# Editing an antibody Fv against a HigA family antidote protein

The target is a bacterial HigA family protein, the antidote component of a toxin–antitoxin addiction module. The site is a largely helical surface with adjoining loops, where hydrophobic side chains lie among acidic ones.

Target sequence: MTHHKLPPIYPGEILKEEFLDPMGITPYRLAKDIGVPQIHISQILHGKRSITPITAIRLGLYFGNSPQFWMNLQTDYELEILEDKAEQEGKKASIKVTRPDGNVVTFGGNMPRGEETEPMASGVG

Starting Fv: VH: EVQLVESGGGLVQPGGSLRLSCAASGFTFDDYFMHWVRKAPGKGLEWVARIYAKSGTTRYADSVKGRFTISADTSKNTAYLQMNSLRAEDTAVYYCSRLILNEIHALDYWGQGTLVTVSS VL: DIQMTQSPSSLSASVGDRVTITCRASQDIYFFVAWYQEKPGKAPKLLIYSATSLQSGVPSRFSGSRSGTDFTLTISSLQPEDFATYYCQQFFGGFSTFGQGTKVEIK

Structure prediction before any mutation:
Amino acid sequence: MTHHKLPPIYPGEILKEEFLDPMGITPYRLAKDIGVPQIHISQILHGKRSITPITAIRLGLYFGNSPQFWMNLQTDYELEILEDKAEQEGKKASIKVTRPDGNVVTFGGNMPRGEETEPMASGVG
Amino acid sequence: EVQLVESGGGLVQPGGSLRLSCAASGFTFDDYFMHWVRKAPGKGLEWVARIYAKSGTTRYADSVKGRFTISADTSKNTAYLQMNSLRAEDTAVYYCSRLILNEIHALDYWGQGTLVTVSS
Amino acid sequence: DIQMTQSPSSLSASVGDRVTITCRASQDIYFFVAWYQEKPGKAPKLLIYSATSLQSGVPSRFSGSRSGTDFTLTISSLQPEDFATYYCQQFFGGFSTFGQGTKVEIK
Repeated sequence: MTHHKLPPIYPGEILKEEFLDPMGITPYRLAKDIGVPQIHISQILHGKRSITPITAIRLGLYFGNSPQFWMNLQTDYELEILEDKAEQEGKKASIKVTRPDGNVVTFGGNMPRGEETEPMASGVG
Repeated sequence: EVQLVESGGGLVQPGGSLRLSCAASGFTFDDYFMHWVRKAPGKGLEWVARIYAKSGTTRYADSVKGRFTISADTSKNTAYLQMNSLRAEDTAVYYCSRLILNEIHALDYWGQGTLVTVSS
Repeated sequence: DIQMTQSPSSLSASVGDRVTITCRASQDIYFFVAWYQEKPGKAPKLLIYSATSLQSGVPSRFSGSRSGTDFTLTISSLQPEDFATYYCQQFFGGFSTFGQGTKVEIK
């Protein structure tokens, strides 16, 4: 039995809930002040657009934090989405890689013990 | 040196009013959220209210909403907590503290507290 | 309304013990959690911010971790000055709540 995992927080949610709303900054004012189209901000806030490095720089300058803060939010989100997809969809969404020593490792599923033991993949540990 | 000094605590009857002050120094006041947190006798910490002085945005705990008003005077680097319709359960040490969003996202510096006693 | 369920409410331990305190958030709050130490007659002291980051001047025996909505404060080797009450606090959405507190007492 697996515990139900909460949906990952997308970066736009953090931008809205932890920065804009608490500071009383509208999306329009943010877009104007950092010099980007309002549609880009709207798309970020709704999870339709990634925070790119240039946008992370602009947000960092505006809020006084590092561009890395924003890039980490985006990267964490994207990795968590892939992990959740692999857990929900099993083998279909898992990523397998053969290491230089010949061992196979898996992202987003059970870690195999380095040997395939079943004709059906269900026995891969 | 960062300093936060609370004042204005004292003894007040139920239904009464009191205004607390938090005088800040040693940092750029407008860059911080100012918070009030209280600790009642025998109880844990309870967040009360916060303000971002630059925009005037405020938030309140449900337990005080409608009775307490947080405000700030940026020319005096001072936050205030106006407490009206006081009840016995409002008896506590009231701390002010600061928070900045950029990196720490926590109450990194606290005043010494001021005692409010609501008793007939 | 975000609840922080802190456990245990109290524990007894000896100097040198490893101590673990847990907070569970009622929803996803990313890493917006802090841990505080409170001693009688003194204001709370920040220990951990952003779930895992050690505040300047805090001994390295203190650490924080996050797994989903479960947050943990660990003291790897309890010292005499660590007998105190500990609180978690969340900051998500412009509102804040504390856990109920954990009193760490001498066994």

All structures and outcomes here come from computed models of the complex, not from measurements. Numbering is sequential along each chain. Binder residues are labelled VH or VL, and unlabelled residues belong to the target. Each variant is compared with the parent sequence, the best design up to that point.

## The heavy-chain loops and VL CDR3

If the binder undergoes VH Asn102→Arg, its complex with the target is predicted to form about as readily. The asparagine rests against the target's Asn65, whereas the arginine lies against neighbouring Gly64. One loop contact replaces another, and the parent sequence stays.

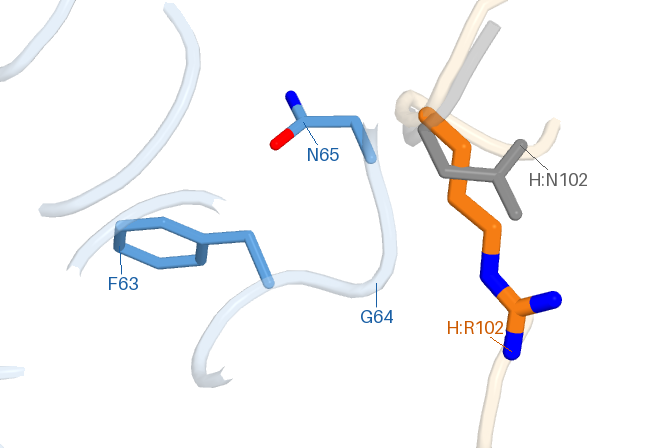
VH Asn102→Arg beside target Phe63, Gly64 and Asn65, with the old side chain gray, the new one orange and target residues blue. Each close-up shows one of several predicted models, with close polar atoms joined by dashes; a bond that most other predictions lack is treated as absent in the text.

When introduced together, VH Thr57→Trp + VH Leu101→Phe + VH Asn102→Arg + VL Phe92→Ile improve predicted binding. VH Trp57 trades a hydrogen bond to the Pro22 backbone for packing against that residue, and VH Phe101 keeps the leucine's contacts with Phe19 and Met23. VH Arg102 now hydrogen-bonds to the Phe63 backbone and, through its own backbone, to Asn65. VL Ile92 retains Ile9 and Ile14 but leaves Glu18.

The pose also shifts: VH Arg50 gains a salt bridge with Glu18, and VH Ser55 moves its backbone partner from Met23 to Pro22. No single edit can be credited from this comparison, and all four enter the parent sequence.

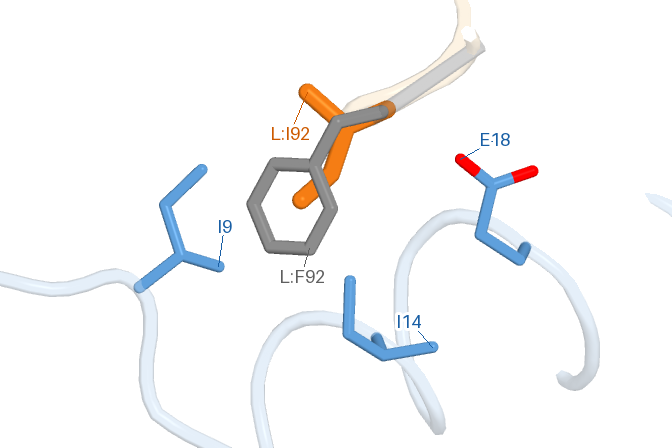
VL Phe92→Ile near target Ile9, Ile14 and Glu18, with the old binder laid onto the new pose.

Our model suggests that VH Tyr52→Val hinders recognition of the target. The tyrosine spans Pro22 and Met23, while valine reaches only Pro22. The shorter side chain probably leaves part of this hydrophobic patch uncovered, and the tyrosine stays.

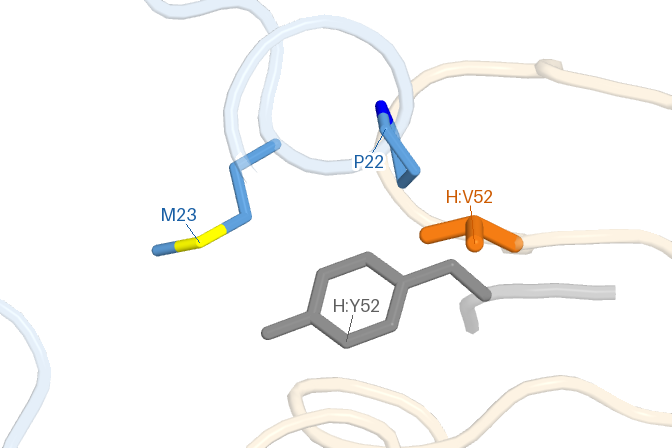
VH Tyr52→Val beside target Pro22 and Met23.

For the VH Arg102→Leu variant, the predicted strength of binding shrinks. Leucine lies against Gly64 and Asn65, but the hydrogen bonds to Phe63 and Asn65 disappear, as do those from VH Glu103 to Ser66. VH Ile104 picks up Glu18, Phe19 and Phe69, which apparently does not compensate for the lost polar network. The edit is dropped.

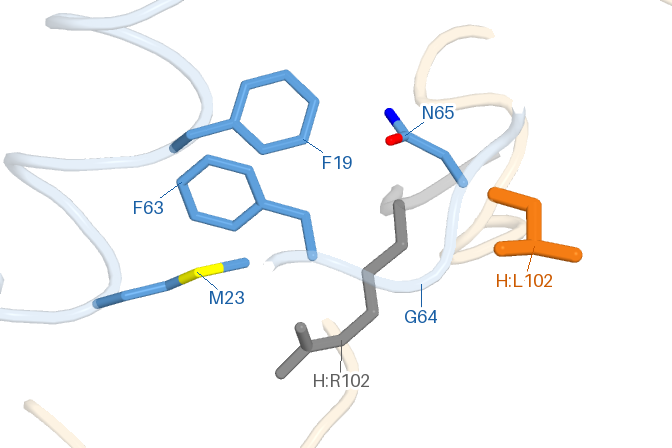
VH Arg102→Leu among target Phe19, Met23, Phe63, Gly64 and Asn65.

## VL CDR1 and the heavy-chain loops

Basically, VL Asp28→Glu pushes predicted binding upward. Both side chains touch Glu80 and place a negative charge near it, but the longer glutamate also reaches Pro8. Extra reach may help, although the lingering like-charge pair means the contacts explain the gain only partly. The edit joins the parent sequence.

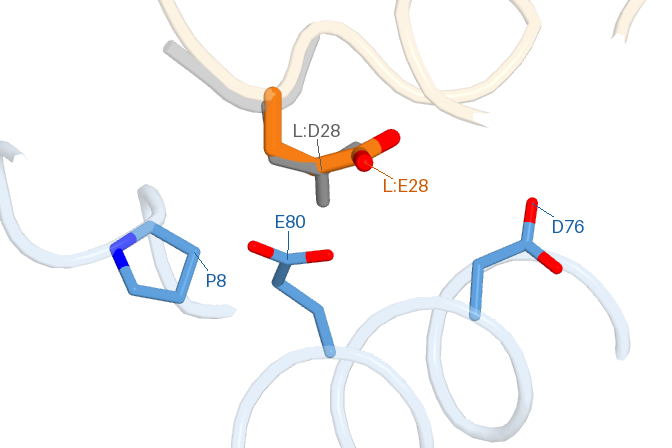
VL Asp28→Glu near target Pro8, Asp76 and Glu80.

If the binder undergoes VH Phe101→Leu + VH Arg102→Met + VH Glu103→Asp + VL Phe31→Pro, the complex is expected to form far less readily. In the parent sequence, these residues engage Phe19, the Phe63–Ser66 stretch, and Phe69, Asn72 and Leu73. The variant cannot be placed reliably on the target, so its contacts are unknown, and the set is discarded.

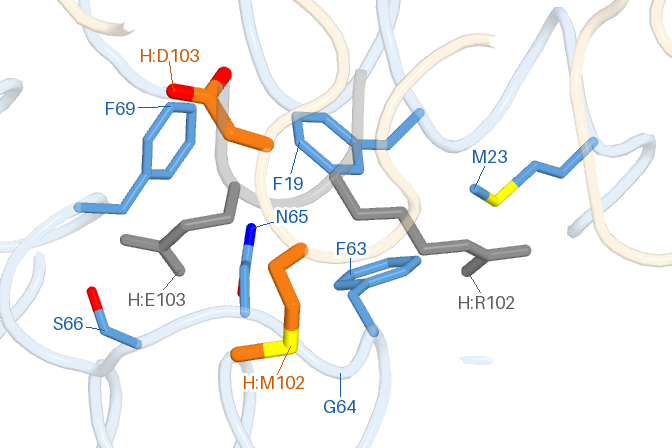
VH Arg102→Met + VH Glu103→Asp with target Phe63, Gly64, Asn65 and Ser66.

When introduced into the parent sequence, VH Tyr52→Phe + VH Trp57→Thr + VH Arg102→Gly + VL Phe31→Ser severely impair modelled binding. VH Phe52 still covers Pro22 and Met23, but the other new residues only graze the target. VH Gly102 loses the arginine's hydrogen bonds, and VL Ser31 gives up Phe69, Asn72 and Leu73. Shrinking several large side chains at once plausibly accounts for the loss, and none of these edits is kept.

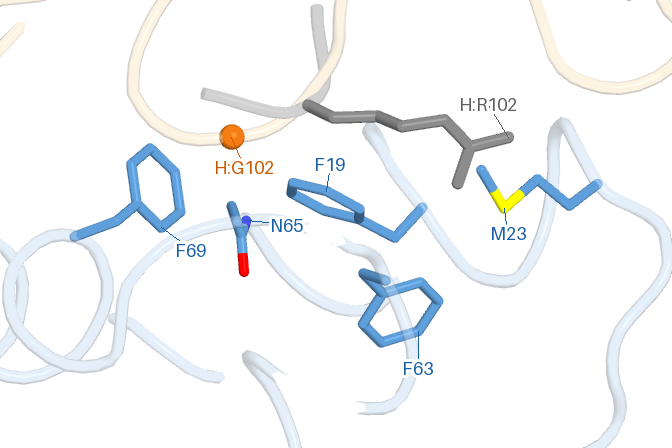
VH Arg102→Gly near target Phe19, Met23, Phe63, Asn65 and Phe69.

Our model suggests that VH Ser55→Phe greatly hinders recognition. The serine hydroxyl hydrogen-bonds to the Pro22 backbone, and with phenylalanine no dependable arrangement of the complex emerges. The ring cannot make that bond and may be too bulky for the space, so serine remains.

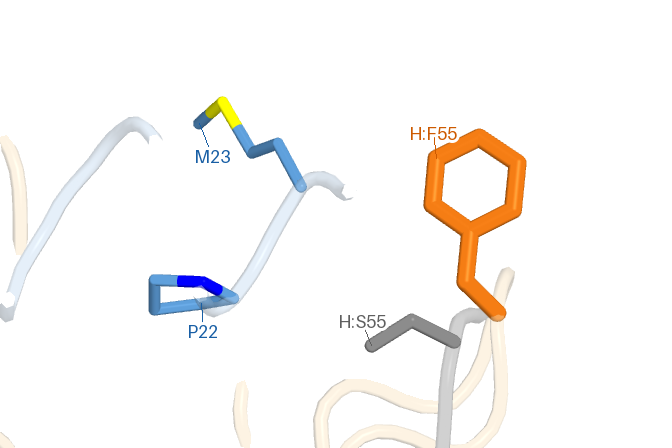
VH Ser55→Phe beside target Pro22 and Met23.

For the VH Glu103→Gly variant, computed binding strength falls. The glutamate lies against Asn65 and hydrogen-bonds to Ser66 and its backbone, whereas glycine makes no lasting contact. The pose shifts, VH Phe101 leaves Phe19, and VH Arg102 loses its bond to Asn65. The glutamate seems to steady the whole loop, and it is retained.

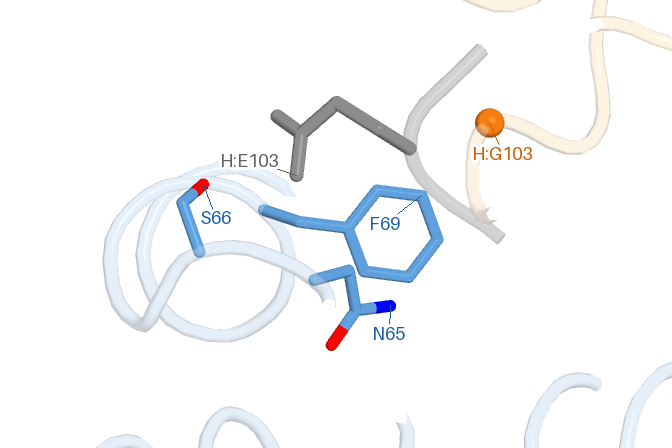
VH Glu103→Gly near target Asn65, Ser66 and Phe69.

Basically, VH Trp57→Thr pushes predicted binding downward. The broad indole covers Asp21 and Pro22, while threonine touches only Pro22. Farther off, VL Glu28 loses Pro8 and VL Tyr30 loses its packing against Ile9. This isolated reversal suggests that the tryptophan contributes in its own right, and it stays.

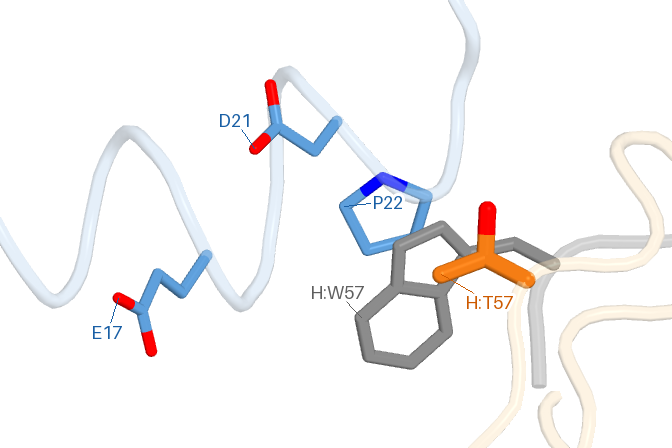
VH Trp57→Thr near target Glu17, Asp21 and Pro22.

## The CDR3 loops and their neighbours

If the binder undergoes VL Gly93→Ile, the complex is predicted to form more readily. Glycine offers only a backbone hydrogen bond to Glu18. Isoleucine gives that up but nestles against Ile9, Glu13, Ile14 and Glu17, probably burying nonpolar surface that glycine leaves open. The gain comes even though VL Glu28 loses Pro8, and the edit is carried into the parent sequence.

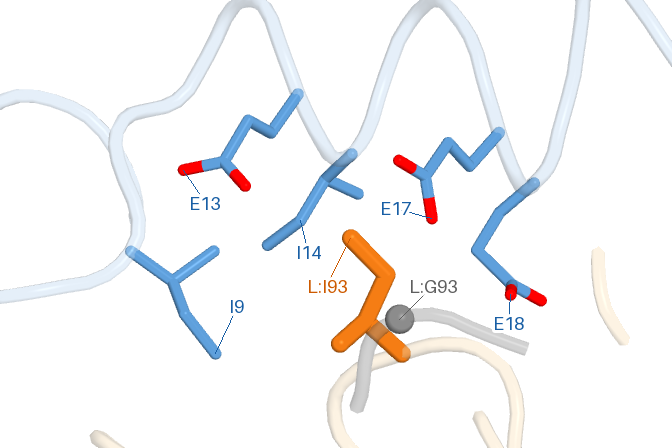
VL Gly93→Ile among target Ile9, Glu13, Ile14, Glu17 and Glu18.

Introduced together, VH Tyr52→Val + VH Phe101→Asn + VH Arg102→Leu + VL Tyr30→Asp sharply impair predicted binding. The set removes aromatic rings that cover Pro22, Met23, Phe19 and Leu73, and puts an acid where the tyrosine meets Asp76. Lost packing and repulsion are both plausible, but the modelled placement is too uncertain to tell. The parent sequence stands.

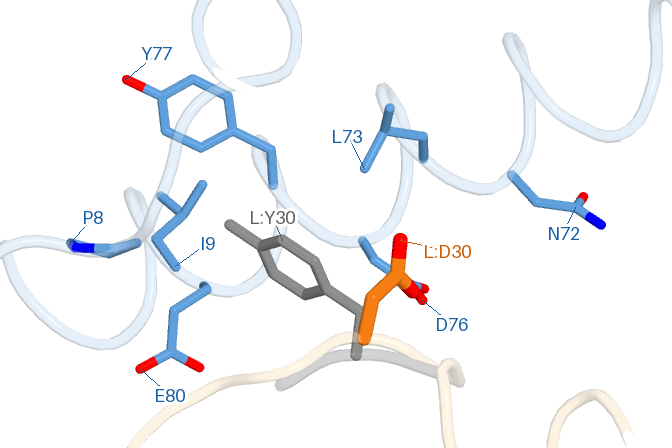
VL Tyr30→Asp near target Ile9, Leu73, Asp76 and Tyr77, with the variant laid onto the earlier design's pose.

Our model suggests that VH His105→Gly does not appreciably affect recognition. The histidine touches Glu18, and glycine has no stable contact. VH Ile104 takes over at Glu18, perhaps offsetting this and smaller losses at Met23, Asn65 and the Ser66 backbone. The edit is not adopted.

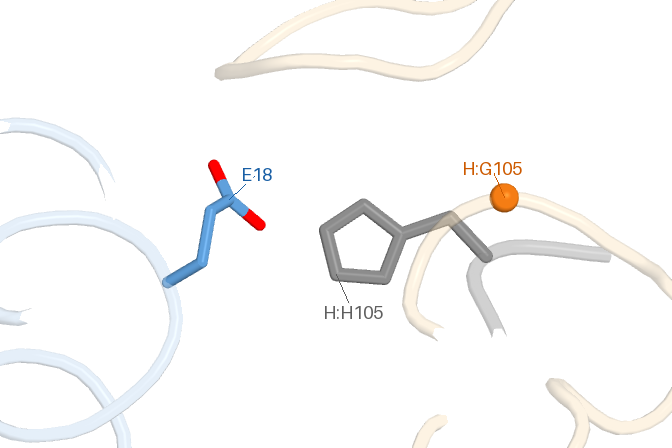
VH His105→Gly beside target Glu18.

## Both chains along the helical face

For the VH Trp57→Thr + VH Arg102→Asn + VL Tyr30→Arg + VL Ile92→Leu variant, predicted binding strength shrinks steeply. VH Thr57 hydrogen-bonds to the Pro22 backbone, VH Asn102 only brushes the target, and VL Leu92 keeps Ile9 and Ile14. VL Arg30 gains a salt bridge with Glu80 but loses the tyrosine's packing against Ile9 and Leu73. The new polar bonds apparently cannot offset the combined losses, and the set is dropped.

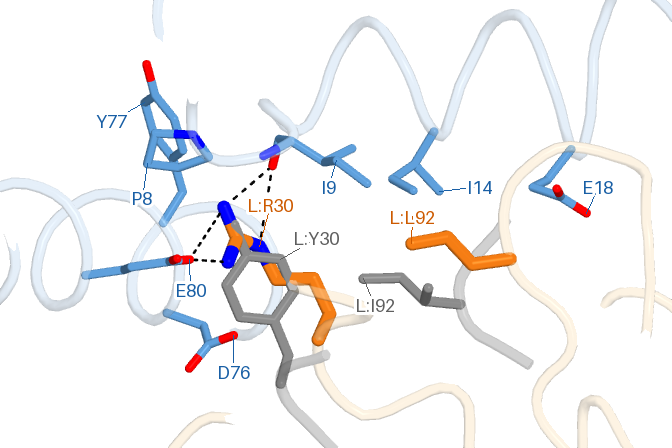
VL Tyr30→Arg + VL Ile92→Leu near target Ile9, Ile14, Asp76, Tyr77 and Glu80.

Basically, VL Tyr30→Leu pushes computed binding far downward. The tyrosine hydrogen-bonds to the Ile9 backbone and lies against Ile9, Leu73, Asp76 and Tyr77. Leucine keeps only the packing against Ile9. Hydrophobicity alone seems insufficient at a position that suits a long ring with a polar tip, so the tyrosine stays.

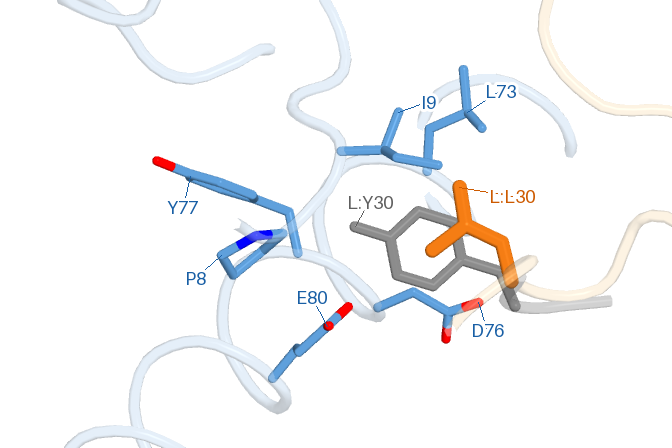
VL Tyr30→Leu among target Ile9, Leu73, Asp76 and Tyr77.

If the binder undergoes VH Phe33→Arg + VH Ser55→Ala + VH Arg102→Tyr + VL Phe31→Ala, the complex is expected to form much less readily. VH Arg33 adds a salt bridge and a hydrogen bond to Glu18, and VH Tyr102 contacts Phe19, Met23 and Asn65. However, the hydrogen bonds from VH positions 55 and 102 vanish, VL Ala31 no longer holds the target, and framework VL Arg66 loses its salt bridge with Asp76. No edit can be blamed alone, and none is kept.

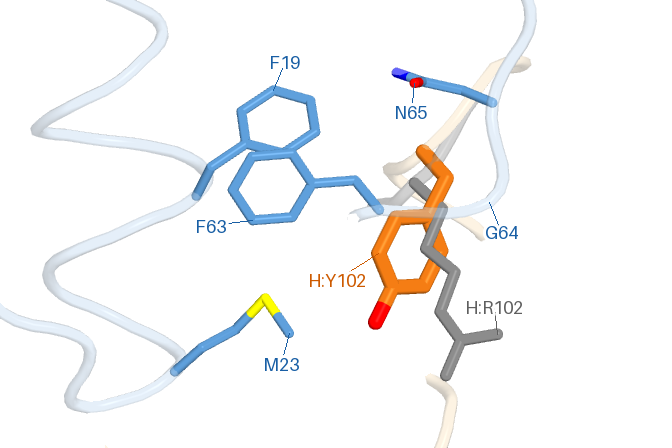
VH Arg102→Tyr among target Phe19, Met23, Phe63, Gly64 and Asn65.

When introduced into this binder, VH Arg50→Asn has essentially no effect on predicted binding. The salt bridge with Glu18 is lost, but VH Arg59 forms one in its place and hydrogen-bonds to the Glu17 backbone. The neighbouring arginine probably compensates, and the parent sequence is unchanged.

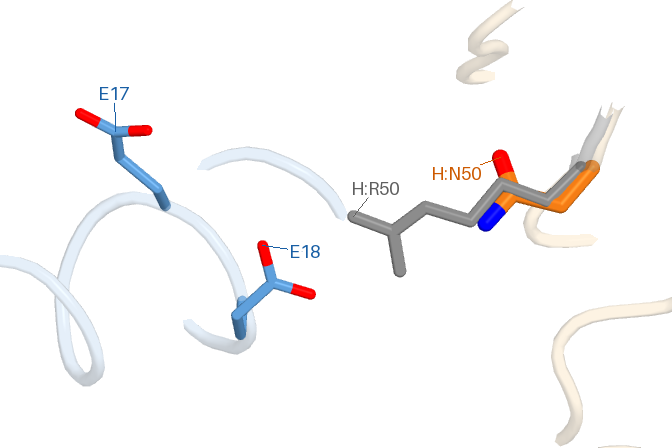
VH Arg50→Asn near target Glu17 and Glu18.

## The whole interface

The best design carries VH Thr57→Trp + VH Leu101→Phe + VH Asn102→Arg + VL Asp28→Glu + VL Phe92→Ile + VL Gly93→Ile. It is predicted to bind far better than the starting Fv, with a confidently modelled interface.

Final Fv: VH: EVQLVESGGGLVQPGGSLRLSCAASGFTFDDYFMHWVRKAPGKGLEWVARIYAKSGWTRYADSVKGRFTISADTSKNTAYLQMNSLRAEDTAVYYCSRLIFREIHALDYWGQGTLVTVSS VL: DIQMTQSPSSLSASVGDRVTITCRASQEIYFFVAWYQEKPGKAPKLLIYSATSLQSGVPSRFSGSRSGTDFTLTISSLQPEDFATYYCQQFIIGFSTFGQGTKVEIK

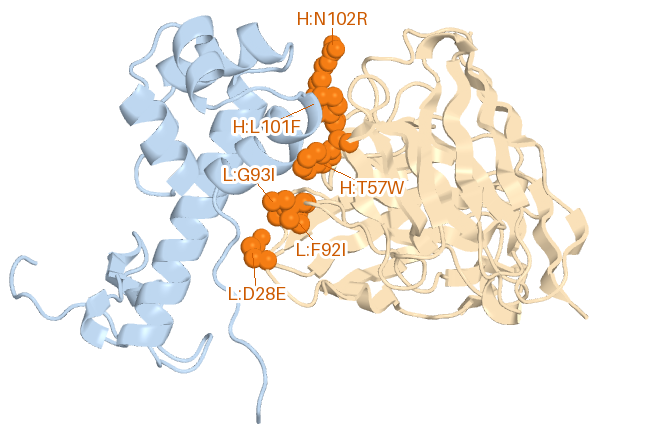
The final complex, with the target pale blue, the binder pale orange and side chains that differ from the start as orange spheres.

On the heavy chain, the predictions favor aromatic cover for the target's Phe19, Pro22 and Met23, with the clearest support for VH Tyr52 and VH Trp57, alongside small, polar VH Ser55. The Phe63–Ser66 stretch suits hydrogen-bonding partners such as VH Arg102 and VH Glu103, though the arginine brings no gain when introduced alone. Glu18 pairs with an arginine, which can come from VH position 50 or 59.

On the light chain, they favor VL Tyr30 bridging Ile9 and the helix bearing Leu73 and Tyr77, branched hydrophobic VL Ile93 against Ile9 and Ile14, and glutamate over aspartate at VL position 28. VL Phe31 and VL Ile92 add nonpolar cover, but neither is tested in isolation.

The models argue against shrinking the contacting tyrosines or tryptophan, putting a bulky ring at VH position 55, or stripping the polar side chains from VH positions 102 and 103. Despite the site's many acids, the variants that add an arginine salt bridge while giving up packing and hydrogen bonds are predicted to bind much more weakly.